How can an antibody hold a surface that is part charged loop and part helix? The target, a LuxR-family regulatory protein from Sphingomonadaceae, offers an acidic N-terminal stretch beside helices that mix nonpolar and charged side chains. All structures and binding effects described here are computed, and none has been measured.

Target: MDDPSHDPINQLTPRELETLRAIALGLSAKEVAKLLNIAPRTVERHIDHIRLKTRTRNRSHMVAFAIANGLV

Starting antibody Fv: VH: QVQLQQPGSELVRPGASVKLSCKASGYTLTRGFIHWVKQRPGQGLEWIGNIIALFDETNYNEKFKRKATLTVDTSSNTAYMELSSLTSEDSAVYFCTVNNLAYWGQGTSVTVSS VL: DVVMTQTPLSLPVSLGDQASISCRSSQSLLYNGVMAALHWYLQKPGQSPKLLIYKVSNRASGVPDRFSGSGSGTDFTLKISRVEAEDLGVYFCSQGFRKTATFGGGTKLEIK

Numbering is sequential along each chain. Binder residues are marked VH or VL, and unmarked residues are the target's. Each trial edits the template, the best design so far.

Trial 1. What follows from VH Leu54 to Tyr, VL Tyr31 to Lys and VL Gly96 to Tyr? The leucine packs against Pro14, Leu17 and Glu18, the tyrosine against Ala64 and Ile67, and the glycine grazes Ala68 and Gly70.

Result: A predicted loss. No reliable pose emerges, so the cause stays open.

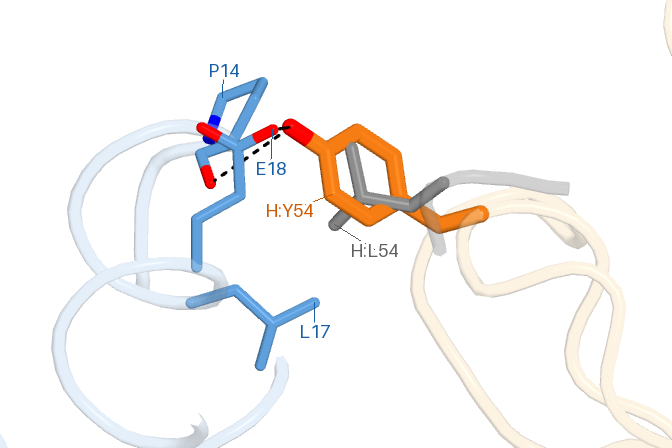
VH Leu54 to Tyr near Pro14, Leu17 and Glu18, with the old side chain gray, the new one orange and the target blue. Throughout, dashed lines are the polar contacts of just the one model drawn; the text follows the consensus of the predictions, so the two can differ.

Trial 2. VH Arg31 hydrogen-bonds to the Ile9 and Leu12 backbone and touches Leu17. What does VH Arg31 to Tyr do?

Result: The prediction hardly moves, and the template stays. The ring rests on Pro14 and VL Tyr54 bonds to the Met1 backbone, perhaps offsetting the arginine's lost bonds.

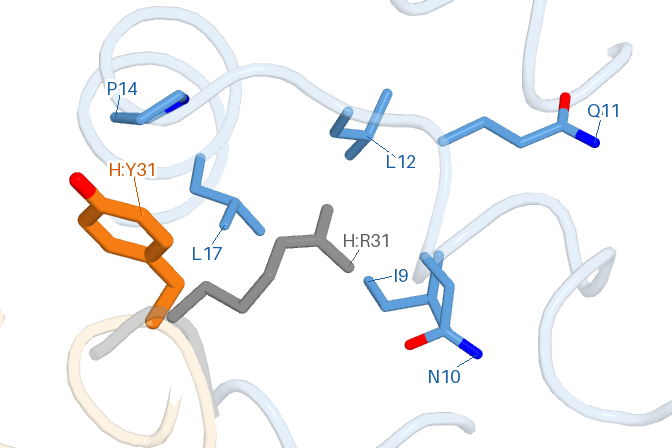
VH Arg31 to Tyr near Ile9, Leu12, Pro14 and Leu17.

Trial 3. How do VH Arg31 to Thr and VL Tyr31 to Arg fare, replacing that same arginine and the ring on Ala64 and Ile67?

Result: The calculation strongly disfavors them and gives no dependable pose. As in trial 1, a charge replaces a ring on a nonpolar patch, a plausible but unisolated cause.

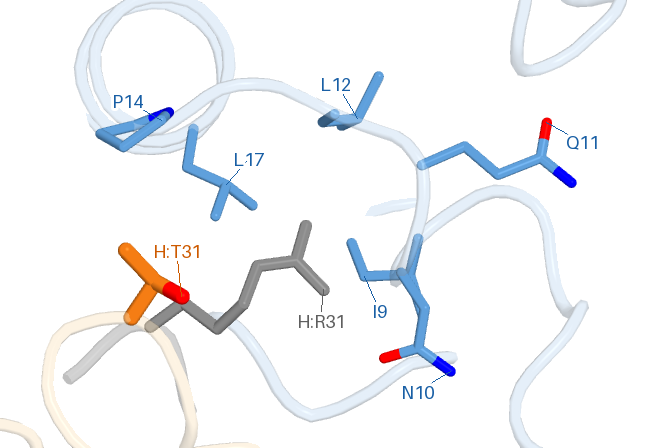
VH Arg31 to Thr, overlaid on the earlier pose, near Ile9, Leu12 and Leu17.

Trial 4. VH Thr28 has no steady contact, while VH Tyr103 bonds to Asp3 and packs against Pro4. What comes of VH Thr28 to Asn with VH Tyr103 to Phe?

Result: A predicted gain, making this the template. The asparagine's backbone bonds to Asn10, while the phenylalanine has no steady partner in this model. VH Tyr27 now engages Asp7 and Asn10, which may outweigh losses elsewhere, including the salt bridge from VL Lys55 to Asp7.

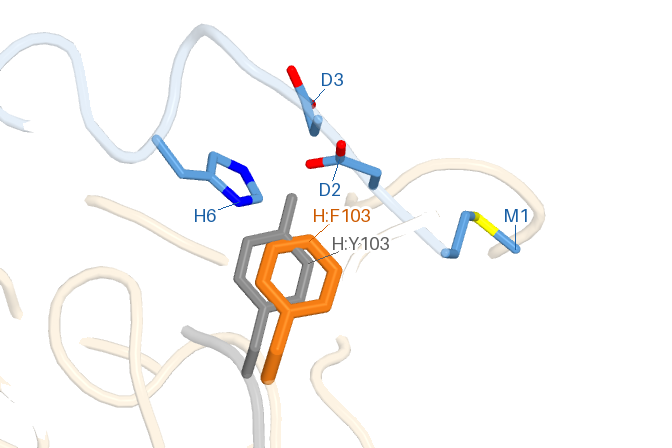
VH Tyr103 to Phe near Asp2, Asp3 and His6, with the old binder overlaid on the new pose.

Trial 5. What about VH Gly32 to Ser, VH Leu54 to His and VL Asn32 to Gly? The glycine brushes Asn10, the leucine lies on Pro14 and Leu17, and the asparagine skims Ser60 and Ala64.

Result: The calculation favors the trio, which is carried forward. The serine bonds to Asn10, the histidine keeps the packing and adds a bond to Glu18, and the new glycine makes only light contact. Adding polar partners without sacrificing packing probably helps, though the credit cannot be divided.

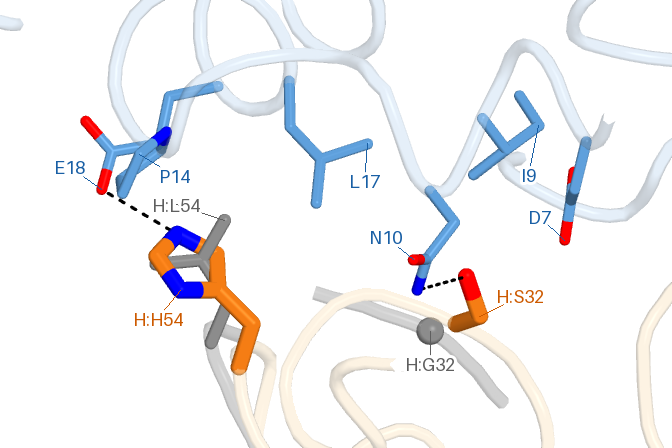
VH Leu54 to His and VH Gly32 to Ser near Asn10, Pro14, Leu17 and Glu18.

Trial 6. VH Ala102 grazes Pro4, VH Phe103 now rests on Pro4 and Ser5, and VL Tyr31 covers Ala64 and Ile67. What if the edits are VH Ala102 to Gly, VH Phe103 to Ile and VL Tyr31 to His?

Result: A large predicted loss. The glycine loses contact, the isoleucine keeps only Pro4, and the histidine scarcely reaches Ala64. Thinner packing in both regions is a likely cause.

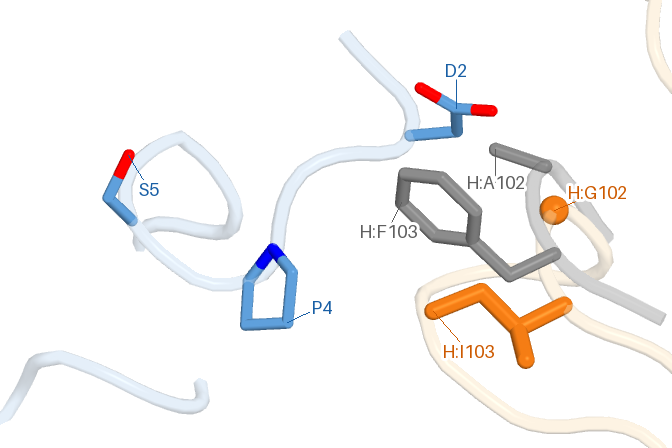
VH Phe103 to Ile and VH Ala102 to Gly near Pro4 and Ser5.

Trial 7. How do VH Ser32 to Asn, VL Gly32 to Asn and VL Tyr54 to Ala compare? The serine bonds to Asn10, the glycine skims His61 and Ala64, and the tyrosine packs on Asp2 and Pro4, bonding to the Asp2 backbone.

Result: They are heavily disfavored by the calculation. All three new residues make only glancing contact, the pose shifts, and VH Tyr27 leaves Asp7. The larger residue at VH 32 may fit poorly beside Asn10.

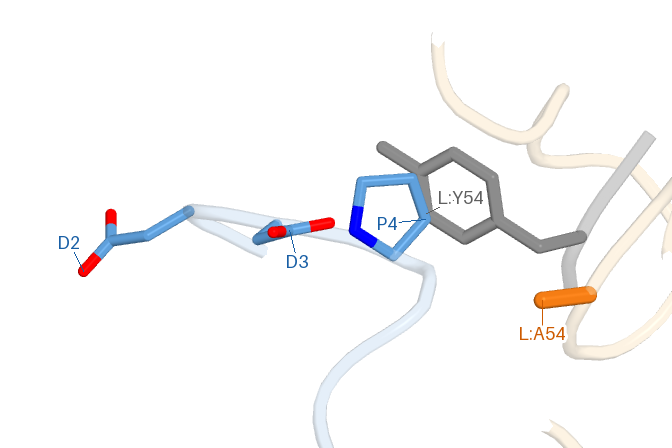
VL Tyr54 to Ala near Asp2, Asp3 and Pro4.

Trial 8. VH Phe55 packs against Leu17, Glu18 and Arg21, VL Asn58 has no steady partner, and VL Phe97 touches Ala68. What follows from VH Phe55 to Val, VL Asn58 to Tyr and VL Phe97 to Tyr?

Result: The predicted loss is large. The new tyrosines reach Asp2 and the Ile67–Ala68 pair respectively, but the valine only brushes Arg21, and VH Tyr27 loses Asp7. Valine seems too short to replace the ring.

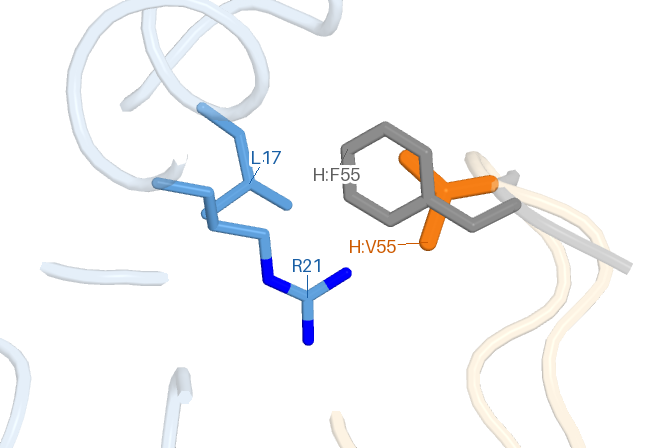
VH Phe55 to Val near Leu17 and Arg21, with the old binder overlaid on the new pose.

Trial 9. What do VH Phe33 to Leu, VH Phe103 to Ser and VL Phe97 to Lys do? These rings touch Gly70, the Pro4–Ser5 pair and Ala68, respectively.

Result: Predicted binding falls sharply. The leucine keeps Gly70, but the serine and lysine find no steady partners, and VL Arg98 loses its backbone bonds to Ala68 and Gly70. The polar replacements probably give up useful packing.

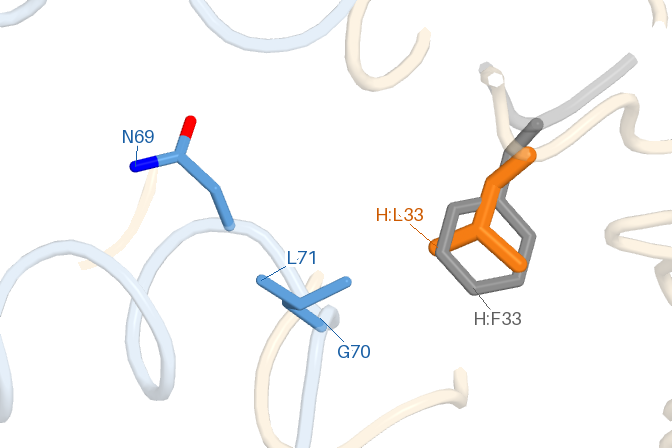
VH Phe33 to Leu near Asn69, Gly70 and Leu71.

Trial 10. VH Tyr27 bonds to Asp7 and packs against Asp7 and Asn10. How does VH Tyr27 to Met fare?

Result: This single edit brings a large predicted loss. Methionine only grazes Asn10, presumably because it offers neither a flat ring nor a hydroxyl for the carboxylate.

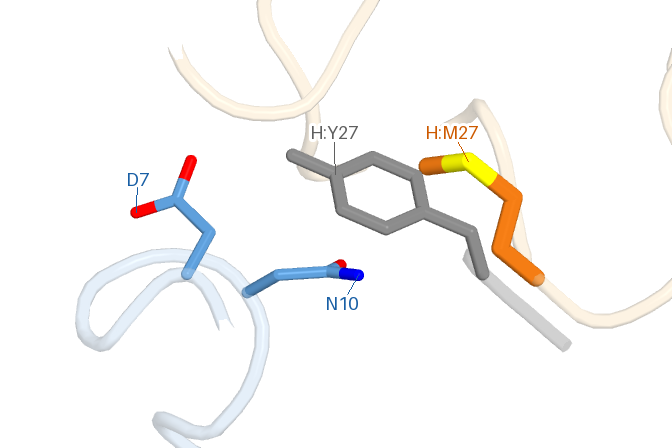
VH Tyr27 to Met near Asp7 and Asn10.

Trial 11. What about VH Tyr27 to Pro, VH Asn99 to Asp and VH Phe103 to Trp? The tyrosine holds Asp7 and Asn10, the asparagine bonds to the Pro4 backbone and touches Asp7, and the phenylalanine covers Pro4 and Ser5.

Result: The calculation strongly disfavors the set. The aspartate bonds to Ser5, His6, Asn10 and the Asp7 backbone, and the tryptophan meets His6, but the proline loses contact. Given trial 10, removing the tyrosine could be explanation enough.

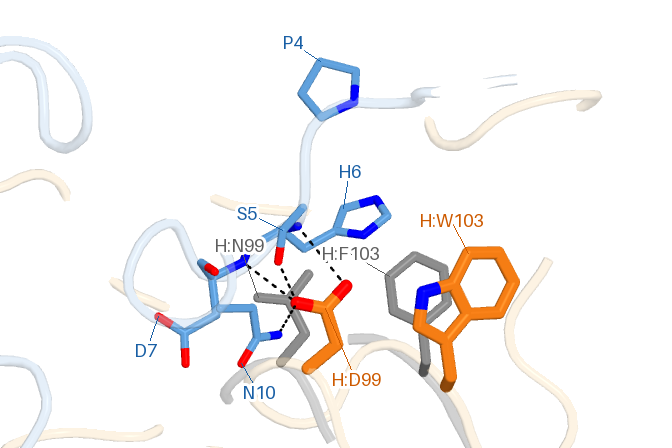
VH Asn99 to Asp and VH Phe103 to Trp near Ser5, His6, Asp7 and Asn10.

Trial 12. VH Asn28 bonds to Asn10 through its backbone, and VH Phe103 lies on Pro4 and Ser5. What happens with VH Asn28 to Thr and VH Phe103 to Tyr, reversing trial 4?

Result: A predicted loss. Threonine keeps the backbone bond, but tyrosine touches only Ser5, and VL Tyr54 stops packing on Asp2. Poorer fit along the N-terminal loop may be responsible.

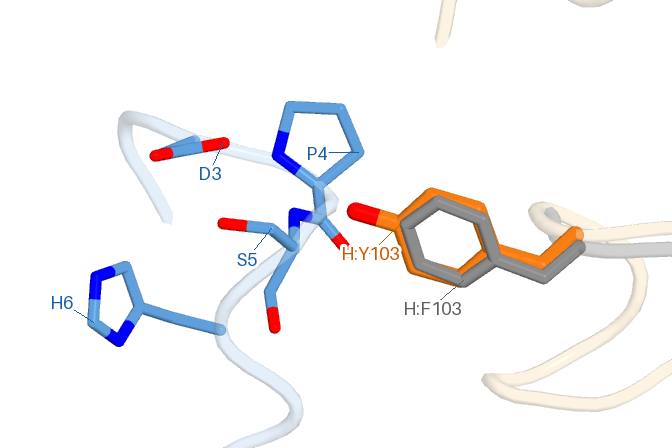
VH Phe103 to Tyr near Asp3, Pro4 and Ser5.

Trial 13. What does VH Phe55 to Tyr do to the ring lying on Leu17, Glu18 and Arg21?

Result: One added hydroxyl causes a large predicted loss. Tyrosine bonds to the Leu17 backbone and still packs on Leu17 and Arg21, but leaves Glu18. Burying the hydroxyl may cost more than its bond returns.

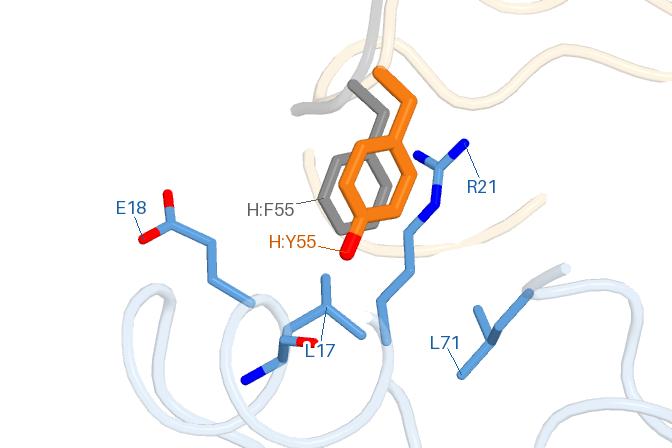
VH Phe55 to Tyr near Leu17, Glu18, Arg21 and Leu71.

Trial 14. How do VH Phe55 to Leu, VL Tyr31 to Val and VL Tyr54 to Phe fare? These rings contact the Leu17–Arg21 helix face, Ala64 and Ile67, and Asp2 and Pro4, respectively.

Result: They are strongly disfavored by the calculation. Much packing survives, but the leucine misses Glu18, the phenylalanine cannot bond to Asp2, and VH Arg31 and VH His54 both leave Leu17. Looser coverage of that helix is one possible cause.

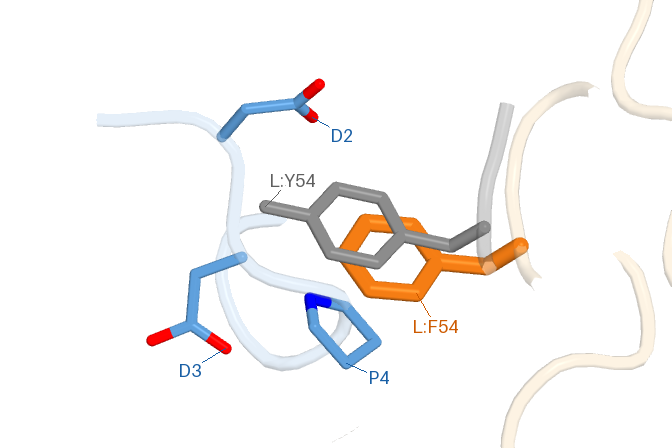
VL Tyr54 to Phe near Asp2, Asp3 and Pro4.

Trial 15. VL Gly96 makes only slight contact with Ala68. What comes of VL Gly96 to Arg?

Result: A predicted gain, and the edit joins the template. Arginine bonds to the Asn69 backbone. Its long, positive side chain probably suits the exposed carbonyl at this helix end.

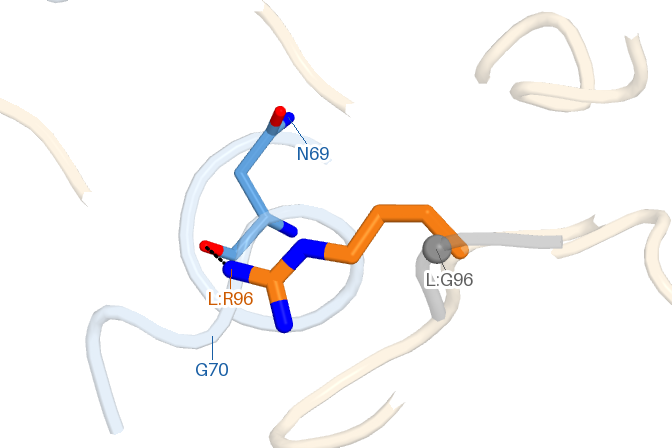
VL Gly96 to Arg near Asn69 and Gly70.

Trial 16. What follows from VH Asn28 to Tyr, VH Arg31 to Trp and VH Phe55 to Tyr? The asparagine's backbone bonds to Asn10, the arginine now packs on Pro14 and Leu17, and the phenylalanine spans Leu17, Glu18 and Arg21.

Result: The calculation shows a large loss. VH Tyr28 has no steady contact, VH Trp31 keeps only Pro14, and VH Tyr55 only Arg21. Salt bridges form elsewhere, but VH Tyr27 loses its hold. Trial 13 suggests that VH Tyr55 contributes to the loss.

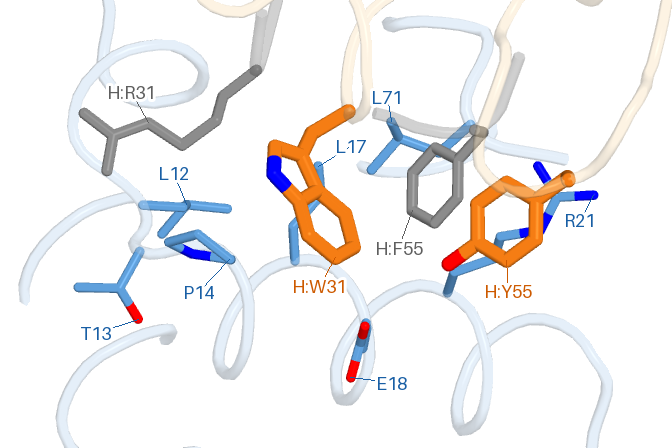
VH Arg31 to Trp and VH Phe55 to Tyr near Pro14, Leu17 and Arg21.

Trial 17. Framework residue VL Tyr54 packs along Asp2, Asp3 and Pro4 and bonds to the Asp2 backbone. What does VL Tyr54 to Asn do?

Result: The prediction is essentially unchanged, so the template stays. Asparagine makes no steady contact, suggesting that the ring contributes little and that the losses in trials 7 and 14 arise mainly from other edits.

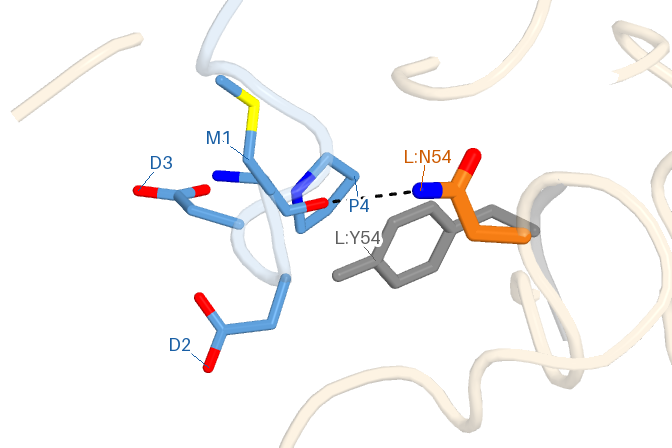
VL Tyr54 to Asn near Asp2, Asp3 and Pro4.

The best design comes from trial 15, with a confidently modelled interface and a large predicted gain over the start. It carries VH Asn28, VH Ser32, VH His54, VH Phe103, VL Gly32 and VL Arg96.

Final design: VH: QVQLQQPGSELVRPGASVKLSCKASGYNLTRSFIHWVKQRPGQGLEWIGNIIAHFDETNYNEKFKRKATLTVDTSSNTAYMELSSLTSEDSAVYFCTVNNLAFWGQGTSVTVSS VL: DVVMTQTPLSLPVSLGDQASISCRSSQSLLYGGVMAALHWYLQKPGQSPKLLIYKVSNRASGVPDRFSGSGSGTDFTLKISRVEAEDLGVYFCSQRFRKTATFGGGTKLEIK

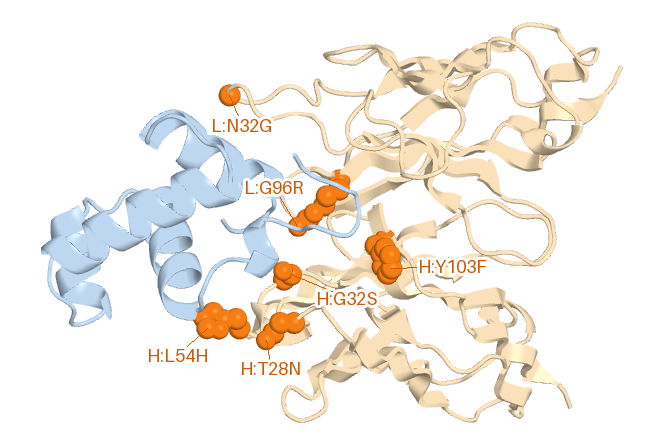
The final complex, with the target pale blue, the binder pale orange and the altered side chains as orange spheres.

What does this target want? Single edits give the clearest answers: the predictions favor tyrosine at VH 27 against Asp7 and Asn10, phenylalanine at VH 55 across Leu17, Glu18 and Arg21, and arginine at VL 96 reaching the Asn69 backbone. Combined edits give weaker support to a small hydrogen-bonding residue at VH 32 for Asn10, histidine at VH 54 for Glu18, asparagine at VH 28 paired with phenylalanine at VH 103, and tyrosine at VL 31 over Ala64 and Ile67.

The predictions argue against removing the VH 27 ring, adding a hydroxyl at VH 55 and, less certainly, shrinking VH 55 or putting a positive charge at VL 31. VH 31 tolerates tyrosine and VL 54 tolerates asparagine. An extra hydrogen bond is no guarantee of a predicted gain, especially when it displaces good packing.